Biochemist: The target is a Fis family transcriptional regulator: MPPNKRNQSQVEQRLIKALTKACETAKKHIEGFVWLTHAADYETFPAGFKVVWVFDTQDNKDFALADGAAGYMVDLTEKALKNADVKVRNVATYVYYDSEEECQRTDSGNWPQRMARKGANRKK

The starting binder is a nanobody: QLQLVESGGGLVQAGGSLRLSCTASGSTFMMGWFRQGPGKEREFVAYIRVSDGKTYYADSVKGRFTISRDNAKNTLYLQMNSLKSEDTAVYYCAAWPIPVRFDLVWGKGTRVTVSS

Here is the predicted structure of the unmutated complex.
């Protein structure tokens, strides 16, 4: 059973606040990181859940990941989820890394289409 | 809730120009234009990030279209030059209000018809 509308709204508000803080923290420490976003469908949670960390360029994304920033971003995501009282096992499986450059090149900037593909083949 | 109102669509001959406008009722993280041609899926045209003015364009419109924004009026523009018949579409203003929630708000669209 999905949570009622009041509970969903409270969770989403807390999650927005916590992820905003995580985003601002990461901007201070990760070169080329520009924004993050999340999508959630509480009726099928966690099936549609994703958190996407977006860089300006593919090169900056690849450098950060090679330098170990994925663990840092997963830790920030996990802390934000905990602060919002969102329980998810294996947080890293819901975390994605992308760039504006790759979206432009592969999908012509169509973020709705690109977001829909993330996690589409993931088994529950 | 954020509201988007487009204007400026119309009928124009190939090689001509049009300027589309979109006024937003509130603040946004990104604003942009998408379009849907006859029998086609909605596709990206251009967007602008509000914080630093960085712009992105679909390859099919680079060099012909210019996206810009008047911050004081909270208004997005699309200057379309050298129009081609394949630019015929309903053009939608889109806004992404806050970065951390993936949730696009769409205008109702404005029709552009490019006659050959």
């Amino acid at each position: 059973m999905p949570p009622n509308k009041r509970n969903q709204s409270q969770v989403e508000q807390r999650l927005i606040k916590a992820l905003t803080k995580a985003c601002e923290t990461a901007k201070k420490h990760i070169e080329g990181f520009v924004w993050l976003t999340h999508a959630a469908d509480y009726e099928t949670f966690p099936a549609g859940f994703k958190v996407v960390w977006v860089f300006d360029t593919q090169d900056n994304k690849d450098f950060a990941l090679a330098d170990g920033a994925a663990g840092y971003m997963v830790d920030l995501t996990e802390k934000a989820l905990k602060n919002a009282d969102v329980k998810v096992r294996n947080v890293a499986t819901y975390v994605y890394y992308d760039s504006e450059e790759e979206c432009q090149r592969t999908d012509s900037g169509n973020w709705p289409q690109r977001m829909a593909r993330k996690g589409a083949n993931r088994k529950k | 809730q954020l509201q988007l109102v487009e204007s400026g669509g119309g009928l124009v001959q190939a090689g001509g120009s049009l300027r589309l406008s979109c006024t937003a009722s509130g603040s946004t993280f990104m604003m942009g234009w998408f379009r849907q041609g006859p029998g086609k899926e909605r596709e990206f045209v251009a967007y602008i990030r509000v914080s630093d003015g960085k712009t992105y364009y679909a390859d099919s419109v680079k060099g012909r279209f210019t996206i810009s924004r008047d911050n004081a009026k909270n208004t997005l523009y699309l200057q379309m030059n050298s129009l081609k018949s394949e630019d015929t579409a309903v053009y939608y203003c889109a806004a992404w209000p806050i970065p951390v929630r993936f949730d696009l708000v769409w205008g109702k669209g404005t029709r552009v018809t490019v006659s050959s």

Where do they meet?

Structural biologist: The site includes a target strand from Trp35 to Ala39, a helical stretch carrying Glu12, Ile16 and Leu19, and a helix-and-loop region from Glu100 to Met115. Numbering is sequential along each chain and follows no antibody scheme. All structures and effects here are computed, and none is confirmed by experiment.

Biochemist: What does Phe102→Ile do in the binder?

Structural biologist: It is predicted to be very harmful. Phe102 rests against target Thr37, Trp111, Pro112 and Met115, with backbone hydrogen bonds to Thr37 and His38. The mutant cannot be placed reliably on the target. Isoleucine is smaller and branches at its beta carbon, next to the backbone, so it may fit poorly despite being hydrophobic.

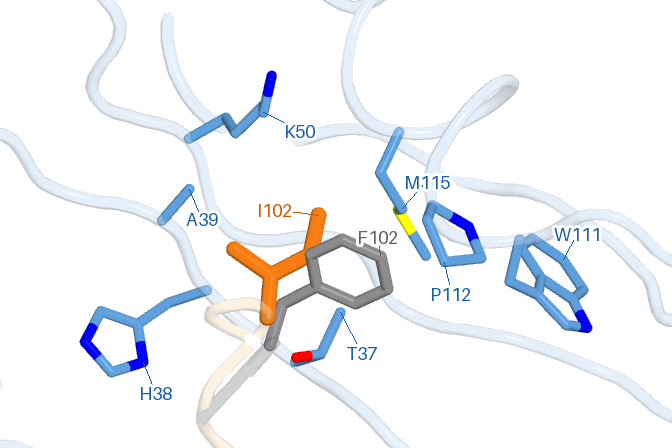
Phe102→Ile near target Thr37, Trp111 and Met115, with the old side chain gray, the new one orange and target residues blue. Only one of the repeated predictions is pictured each time, with dashes for its possible hydrogen bonds; only those that persist from model to model count as bonds in the text.

Biochemist: What about Tyr47→Phe, Val100→Ile and Phe102→Pro together?

Structural biologist: The predicted effect is strongly negative, with no dependable binding arrangement. Tyr47 had a hydrogen bond to target Trp111, while Val100 and Phe102 paired their backbones with target His38. Proline lacks a backbone NH and could disrupt that pairing, but the three effects cannot be separated.

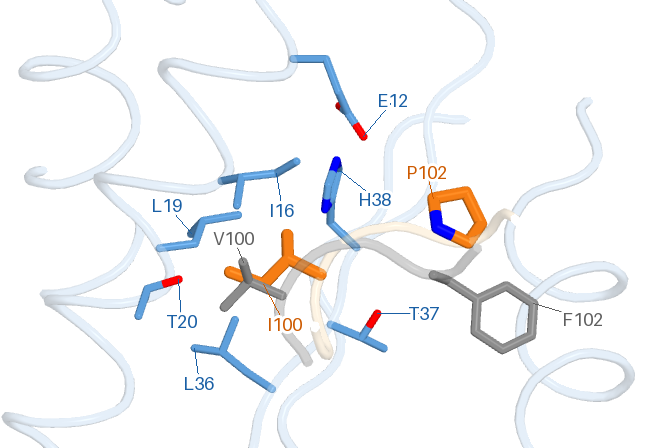
Val100→Ile and Phe102→Pro beside target Ile16, Leu19, Thr37 and His38.

Biochemist: And Phe29→Trp, Tyr56→Gln and Phe102→Val?

Structural biologist: The modelled interface deteriorates sharply, leaving the binder's position uncertain. Phe29 lay against target Trp35, and Tyr56 hydrogen-bonded to target Glu100. Valine may share isoleucine's shape problem at 102, though either other mutation could contribute.

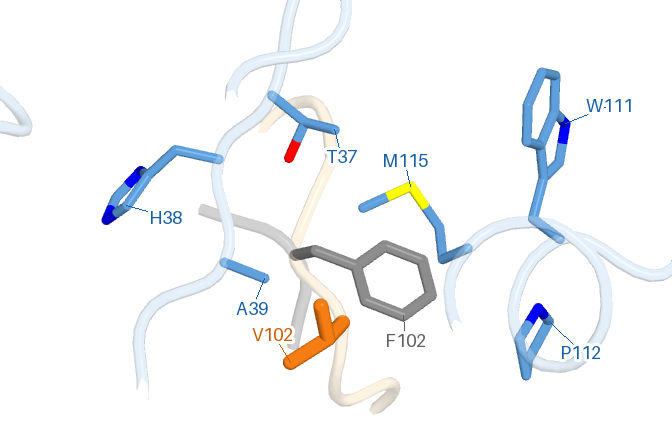
Phe102→Val laid onto the earlier pose, near target Thr37, Trp111 and Met115.

Biochemist: How does Asp103→Glu fare?

Structural biologist: It is predicted to be helpful. The side chain lengthens and keeps its charge, but neither version touches the target consistently, so the contacts do not explain the gain. This mutant becomes the parent sequence, on which further mutations are made.

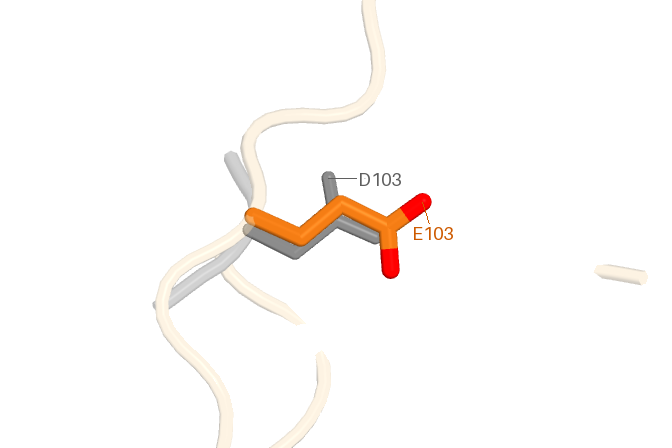
Asp103→Glu, with no target residue close enough to draw.

Biochemist: What happens with Tyr56→Trp, Phe102→Leu and Leu104→Ile?

Structural biologist: The modelled interface improves, and all three are carried forward. In the parent sequence Tyr56 sat against target Gly109, whereas the larger Trp56 meets Glu100 and Gln104. Leu102 keeps the backbone bonds and the contact with target Met115, exchanging Trp111 and Pro112 for Ala39. Position 104 still touches target Pro112. Leucine branches farther from the backbone than isoleucine, which may be why it is tolerated at 102, but this mutant alone cannot assign credit.

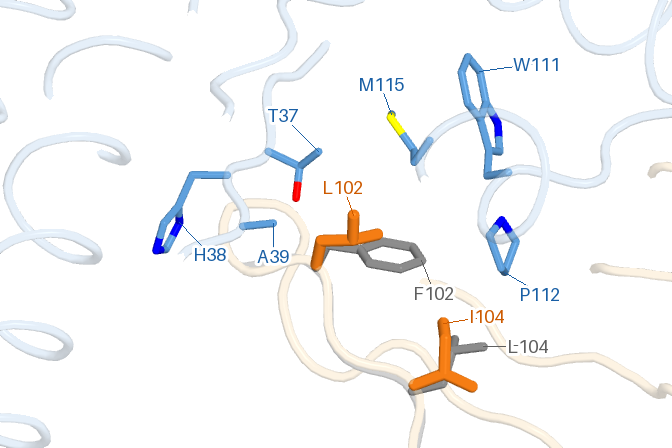
Phe102→Leu and Leu104→Ile near target Ala39, Pro112 and Met115.

Biochemist: What about Phe29→Leu with Ile98→Trp?

Structural biologist: That pair is predicted to be very harmful, and no credible complex emerges. Phe29 contacted target Trp35, and Ile98 contacted target Ile16. Losing an aromatic partner for Trp35, crowding at 98, or both could be responsible.

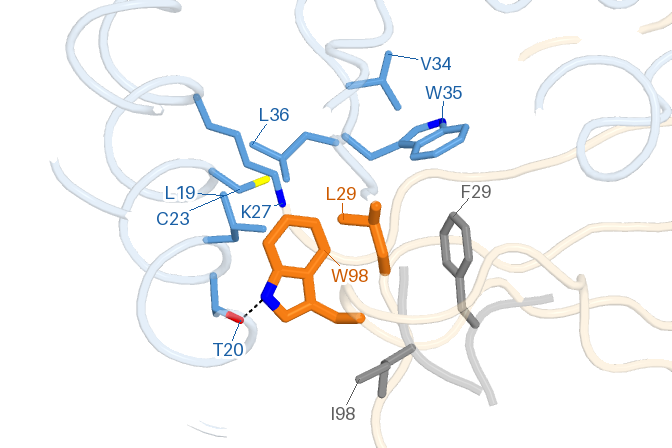
Ile98→Trp and Phe29→Leu near target Leu19, Thr20 and Trp35.

Biochemist: And Phe29→Trp, Pro99→Thr and Val100→His?

Structural biologist: The predicted effect is heavily negative, with no trustworthy placement. Pro99 made a backbone hydrogen bond with target Thr37, and Val100 nestled among target Ile16, Leu19, Thr20 and Leu36. A larger, polar histidine may suit that mostly hydrophobic patch poorly, although a looser loop or extra bulk at 29 could also matter.

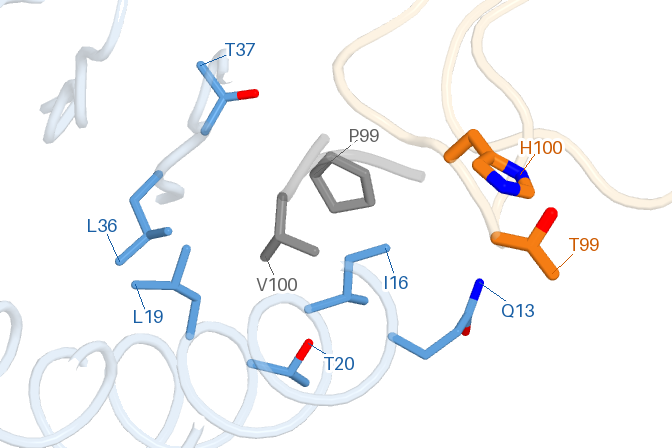
Val100→His and Pro99→Thr laid onto the earlier pose, beside target Ile16, Leu19, Leu36 and Thr37.

Biochemist: What does Leu102→Ser do?

Structural biologist: The modelled interface deteriorates severely, and the binder has no reliable position. Leu102 touched target Ala39 and Met115. Serine could in principle make the same backbone bonds, which suggests that hydrophobic bulk is needed to support them.

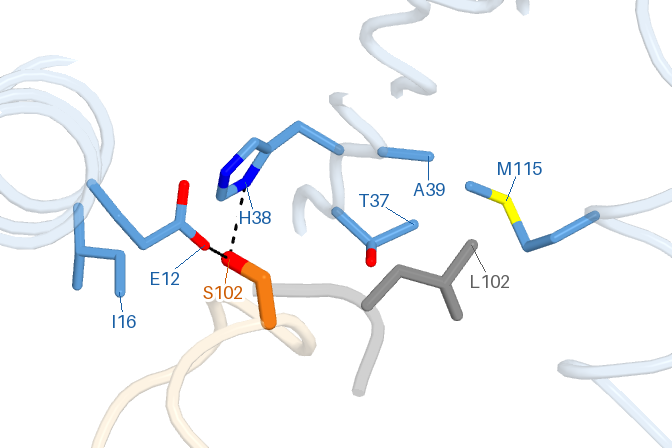
Leu102→Ser near target Thr37, His38, Ala39 and Met115.

Biochemist: And Phe29→Met by itself?

Structural biologist: It is predicted to be very harmful. Phe29's only steady target partner is Trp35, yet replacing it leaves the whole complex uncertain. Methionine is hydrophobic but flexible, so a flat, rigid ring probably matters here. Position 29 could therefore also account for the earlier mutant containing Leu29.

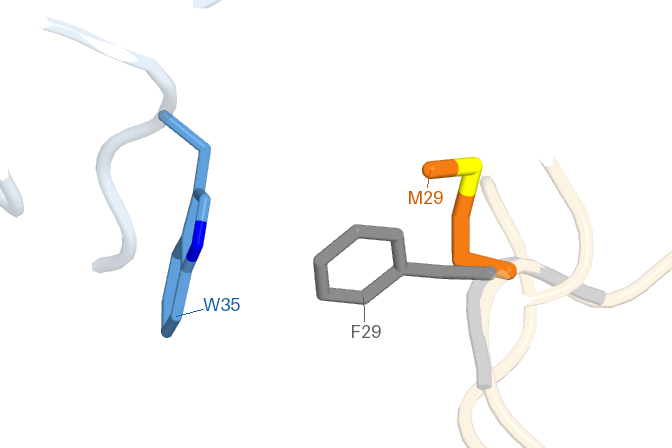
Phe29→Met laid onto the earlier pose, beside target Trp35.

Biochemist: How about Arg101→Ser, Leu102→Phe and Ile104→Ala?

Structural biologist: Their predicted effect is strongly negative. Ser101 keeps target Ile16 and gains a hydrogen bond to Glu12, but gives up His38. Phe102 again reaches target Trp111 and Pro112, while Ala104 loses Pro112. Elsewhere, binder Tyr47 and Trp96 pick up target Asn110 and Pro112, respectively, but binder Phe44 leaves Ser108 and Gly109, and binder Lys54 loses its salt bridge to Glu100. Shortening both 101 and 104 may remove more support than the ring restores.

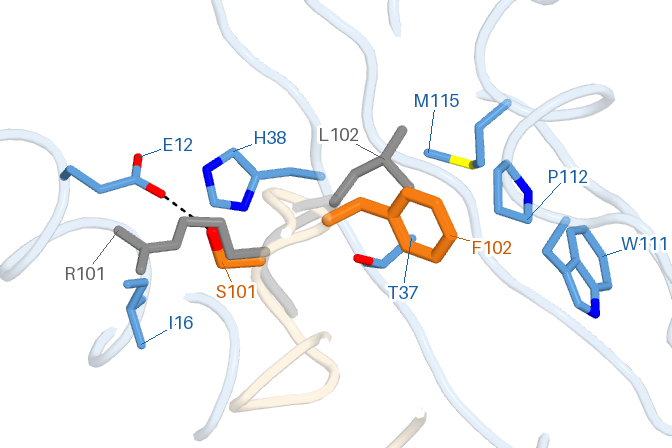
Leu102→Phe and Arg101→Ser near target Glu12, His38, Trp111 and Pro112.

Biochemist: What about Arg49→Lys with Leu102→Ile?

Structural biologist: The modelled interface deteriorates greatly, and no convincing arrangement remains. Arg49 formed a salt bridge with target Glu100, and lysine keeps the charge with less reach. Leu102 lay against target Ala39 and Met115. Isoleucine there was already damaging alone, so lysine cannot be judged from this pair.

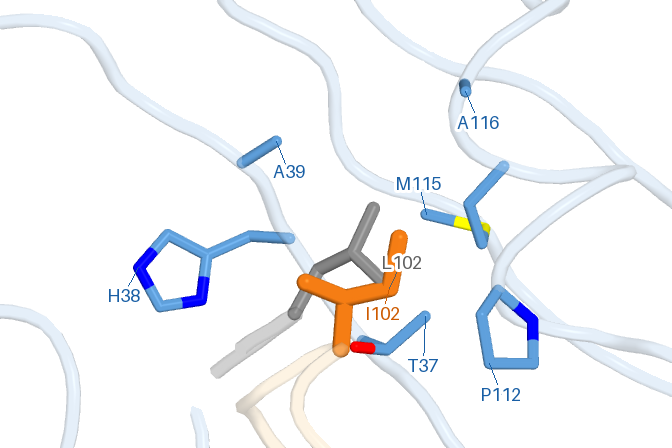
Leu102→Ile near target Thr37, Ala39 and Met115.

Biochemist: And Phe29→Ile with Arg101→Tyr?

Structural biologist: This mutant is predicted to be very harmful to the interface, whose geometry becomes uncertain. It removes the ring beside target Trp35 and puts a rigid one where flexible Arg101 lay along target Ile16 and His38. The change at 29 might suffice, leaving tyrosine's own effect unknown.

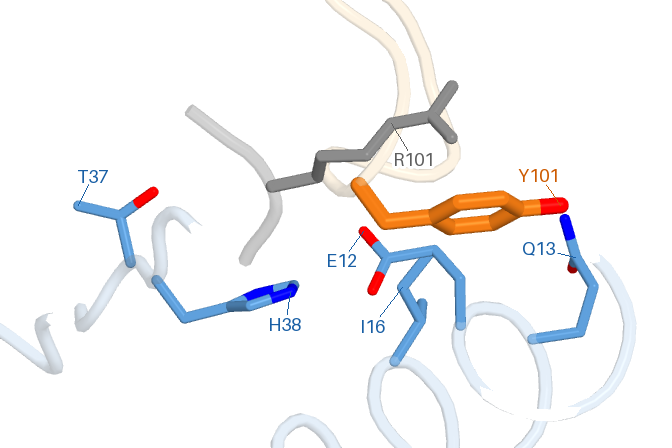
Arg101→Tyr laid onto the earlier pose, near target Glu12, Ile16 and His38.

Biochemist: What does Trp56→Tyr do?

Structural biologist: The predicted effect is strongly negative. Trp56 lies against target Glu100 and Gln104. Tyrosine touches Glu100 and hydrogen-bonds to it, but loses Gln104. The broad indole surface seems worth more than that bond, and this isolated reversal supports a role for Trp56 in the earlier gain.

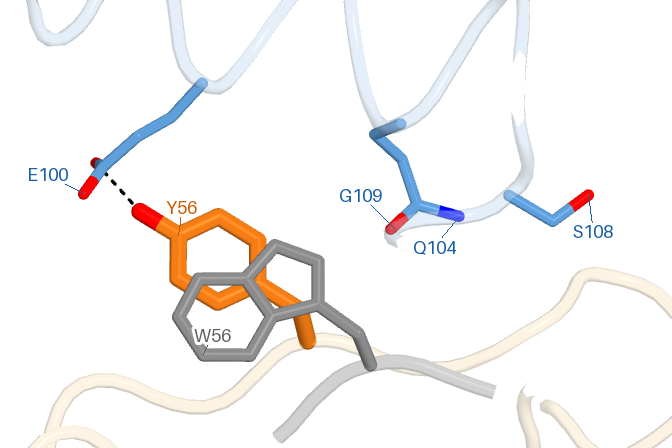
Trp56→Tyr beside target Glu100, Gln104, Ser108 and Gly109.

Biochemist: How about Leu102→Phe with Ile104→His?

Structural biologist: The pair is predicted to be helpful, and both enter the parent sequence. Phe102 keeps the backbone bonds and target Met115, trading Ala39 for packing against Thr37, Trp111 and Pro112. His104 only grazes Pro112, which Ile104 rested against. Binder Tyr47 gains contact with target Trp111, while binder Lys54 loses its salt bridge to Glu100. Fuller aromatic packing is a plausible cause, but neither mutation is isolated, and Phe102 was not enough alongside Ser101 and Ala104.

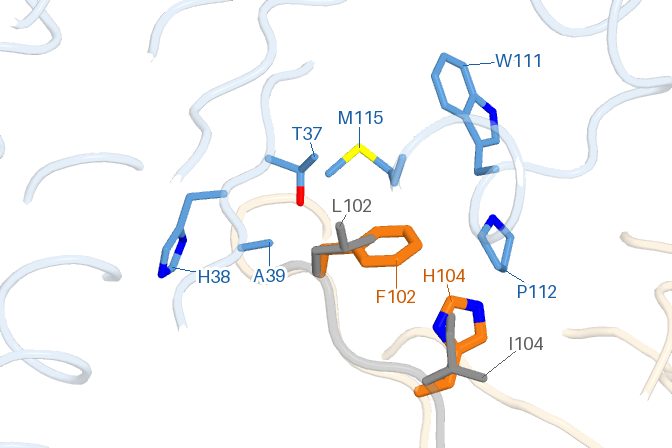
Leu102→Phe and Ile104→His near target Thr37, Trp111, Pro112 and Met115.

Biochemist: What happens with Phe29→Ile, Tyr47→Arg and Pro99→Arg?

Structural biologist: The modelled interface deteriorates drastically, with no dependable placement. Tyr47 lay against target Trp111 and Pro112, a nonpolar surface that may disfavor a charge. The mutant also loses the ring facing target Trp35 and the rigid proline beside Thr37, so the cause is unresolved.

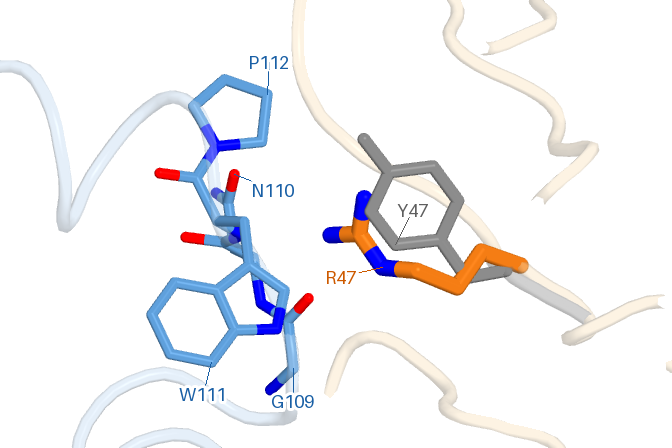
Tyr47→Arg laid onto the earlier pose, near target Asn110, Trp111 and Pro112.

Biochemist: And Val100→Tyr with Arg101→Leu?

Structural biologist: They are predicted to be very harmful, and the binder shifts. Tyr100 retains target Ile16 and a hydrogen bond to His38, but loses Leu19, Leu36 and the backbone pairing. Arg101 had a salt bridge to target Glu12 and touched Ile16 and His38, whereas Leu101 meets Trp35, Thr37 and Trp111. Binder Met30 gains target Trp35, and Trp56 swaps Gln104 for Glu100. Binder Tyr47 loses Pro112, and Arg49 loses its salt bridge. Tyrosine may be too large for valine's niche, though the lost charge could also drive the shift.

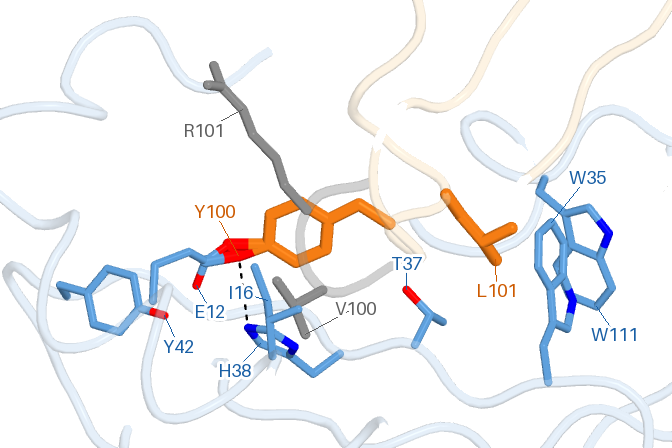
Val100→Tyr and Arg101→Leu, with the old binder laid onto the new pose, near target Glu12, Ile16, Trp35 and His38.

Biochemist: Which design comes out best overall?

Structural biologist: The one carrying Tyr56→Trp, Asp103→Glu and Leu104→His, with Phe102 restored. Its predicted interface is confident and far better than the starting one.

Its sequence is: QLQLVESGGGLVQAGGSLRLSCTASGSTFMMGWFRQGPGKEREFVAYIRVSDGKTWYADSVKGRFTISRDNAKNTLYLQMNSLKSEDTAVYYCAAWPIPVRFEHVWGKGTRVTVSS

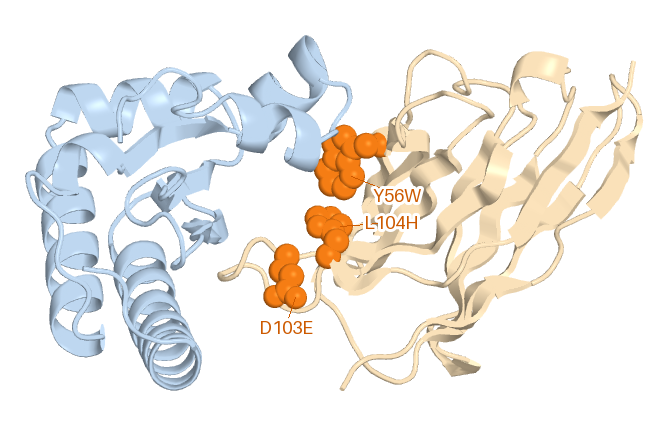
The final complex, with the target pale blue, the binder pale orange and side chains that differ from the start as orange spheres.

Biochemist: So what does this target want from a binder?

Structural biologist: The predictions favor a binder loop at 99 to 102 that makes backbone hydrogen bonds with target Thr37 and His38. Compact Val100 faces target Ile16 and Leu19, and phenylalanine or leucine at 102 reaches Met115. They also favor Phe29 against target Trp35 and Trp56 against Gln104. The best model keeps Tyr47 and Trp96 on target Trp111, plus salt bridges from Arg49 to target Glu100 and Arg101 to target Glu12, though none of these is tested alone. Glu103 is favored for unclear reasons, and histidine is accommodated at 104.

The clearest things to avoid are isoleucine or serine at 102, methionine at 29 and tyrosine at 56. Combined mutants add weaker warnings against other replacements at 29, bulky residues at 98 or 100, and shortening 101 and 104 together. In these models, side-chain shape appears to matter as much as hydrophobicity.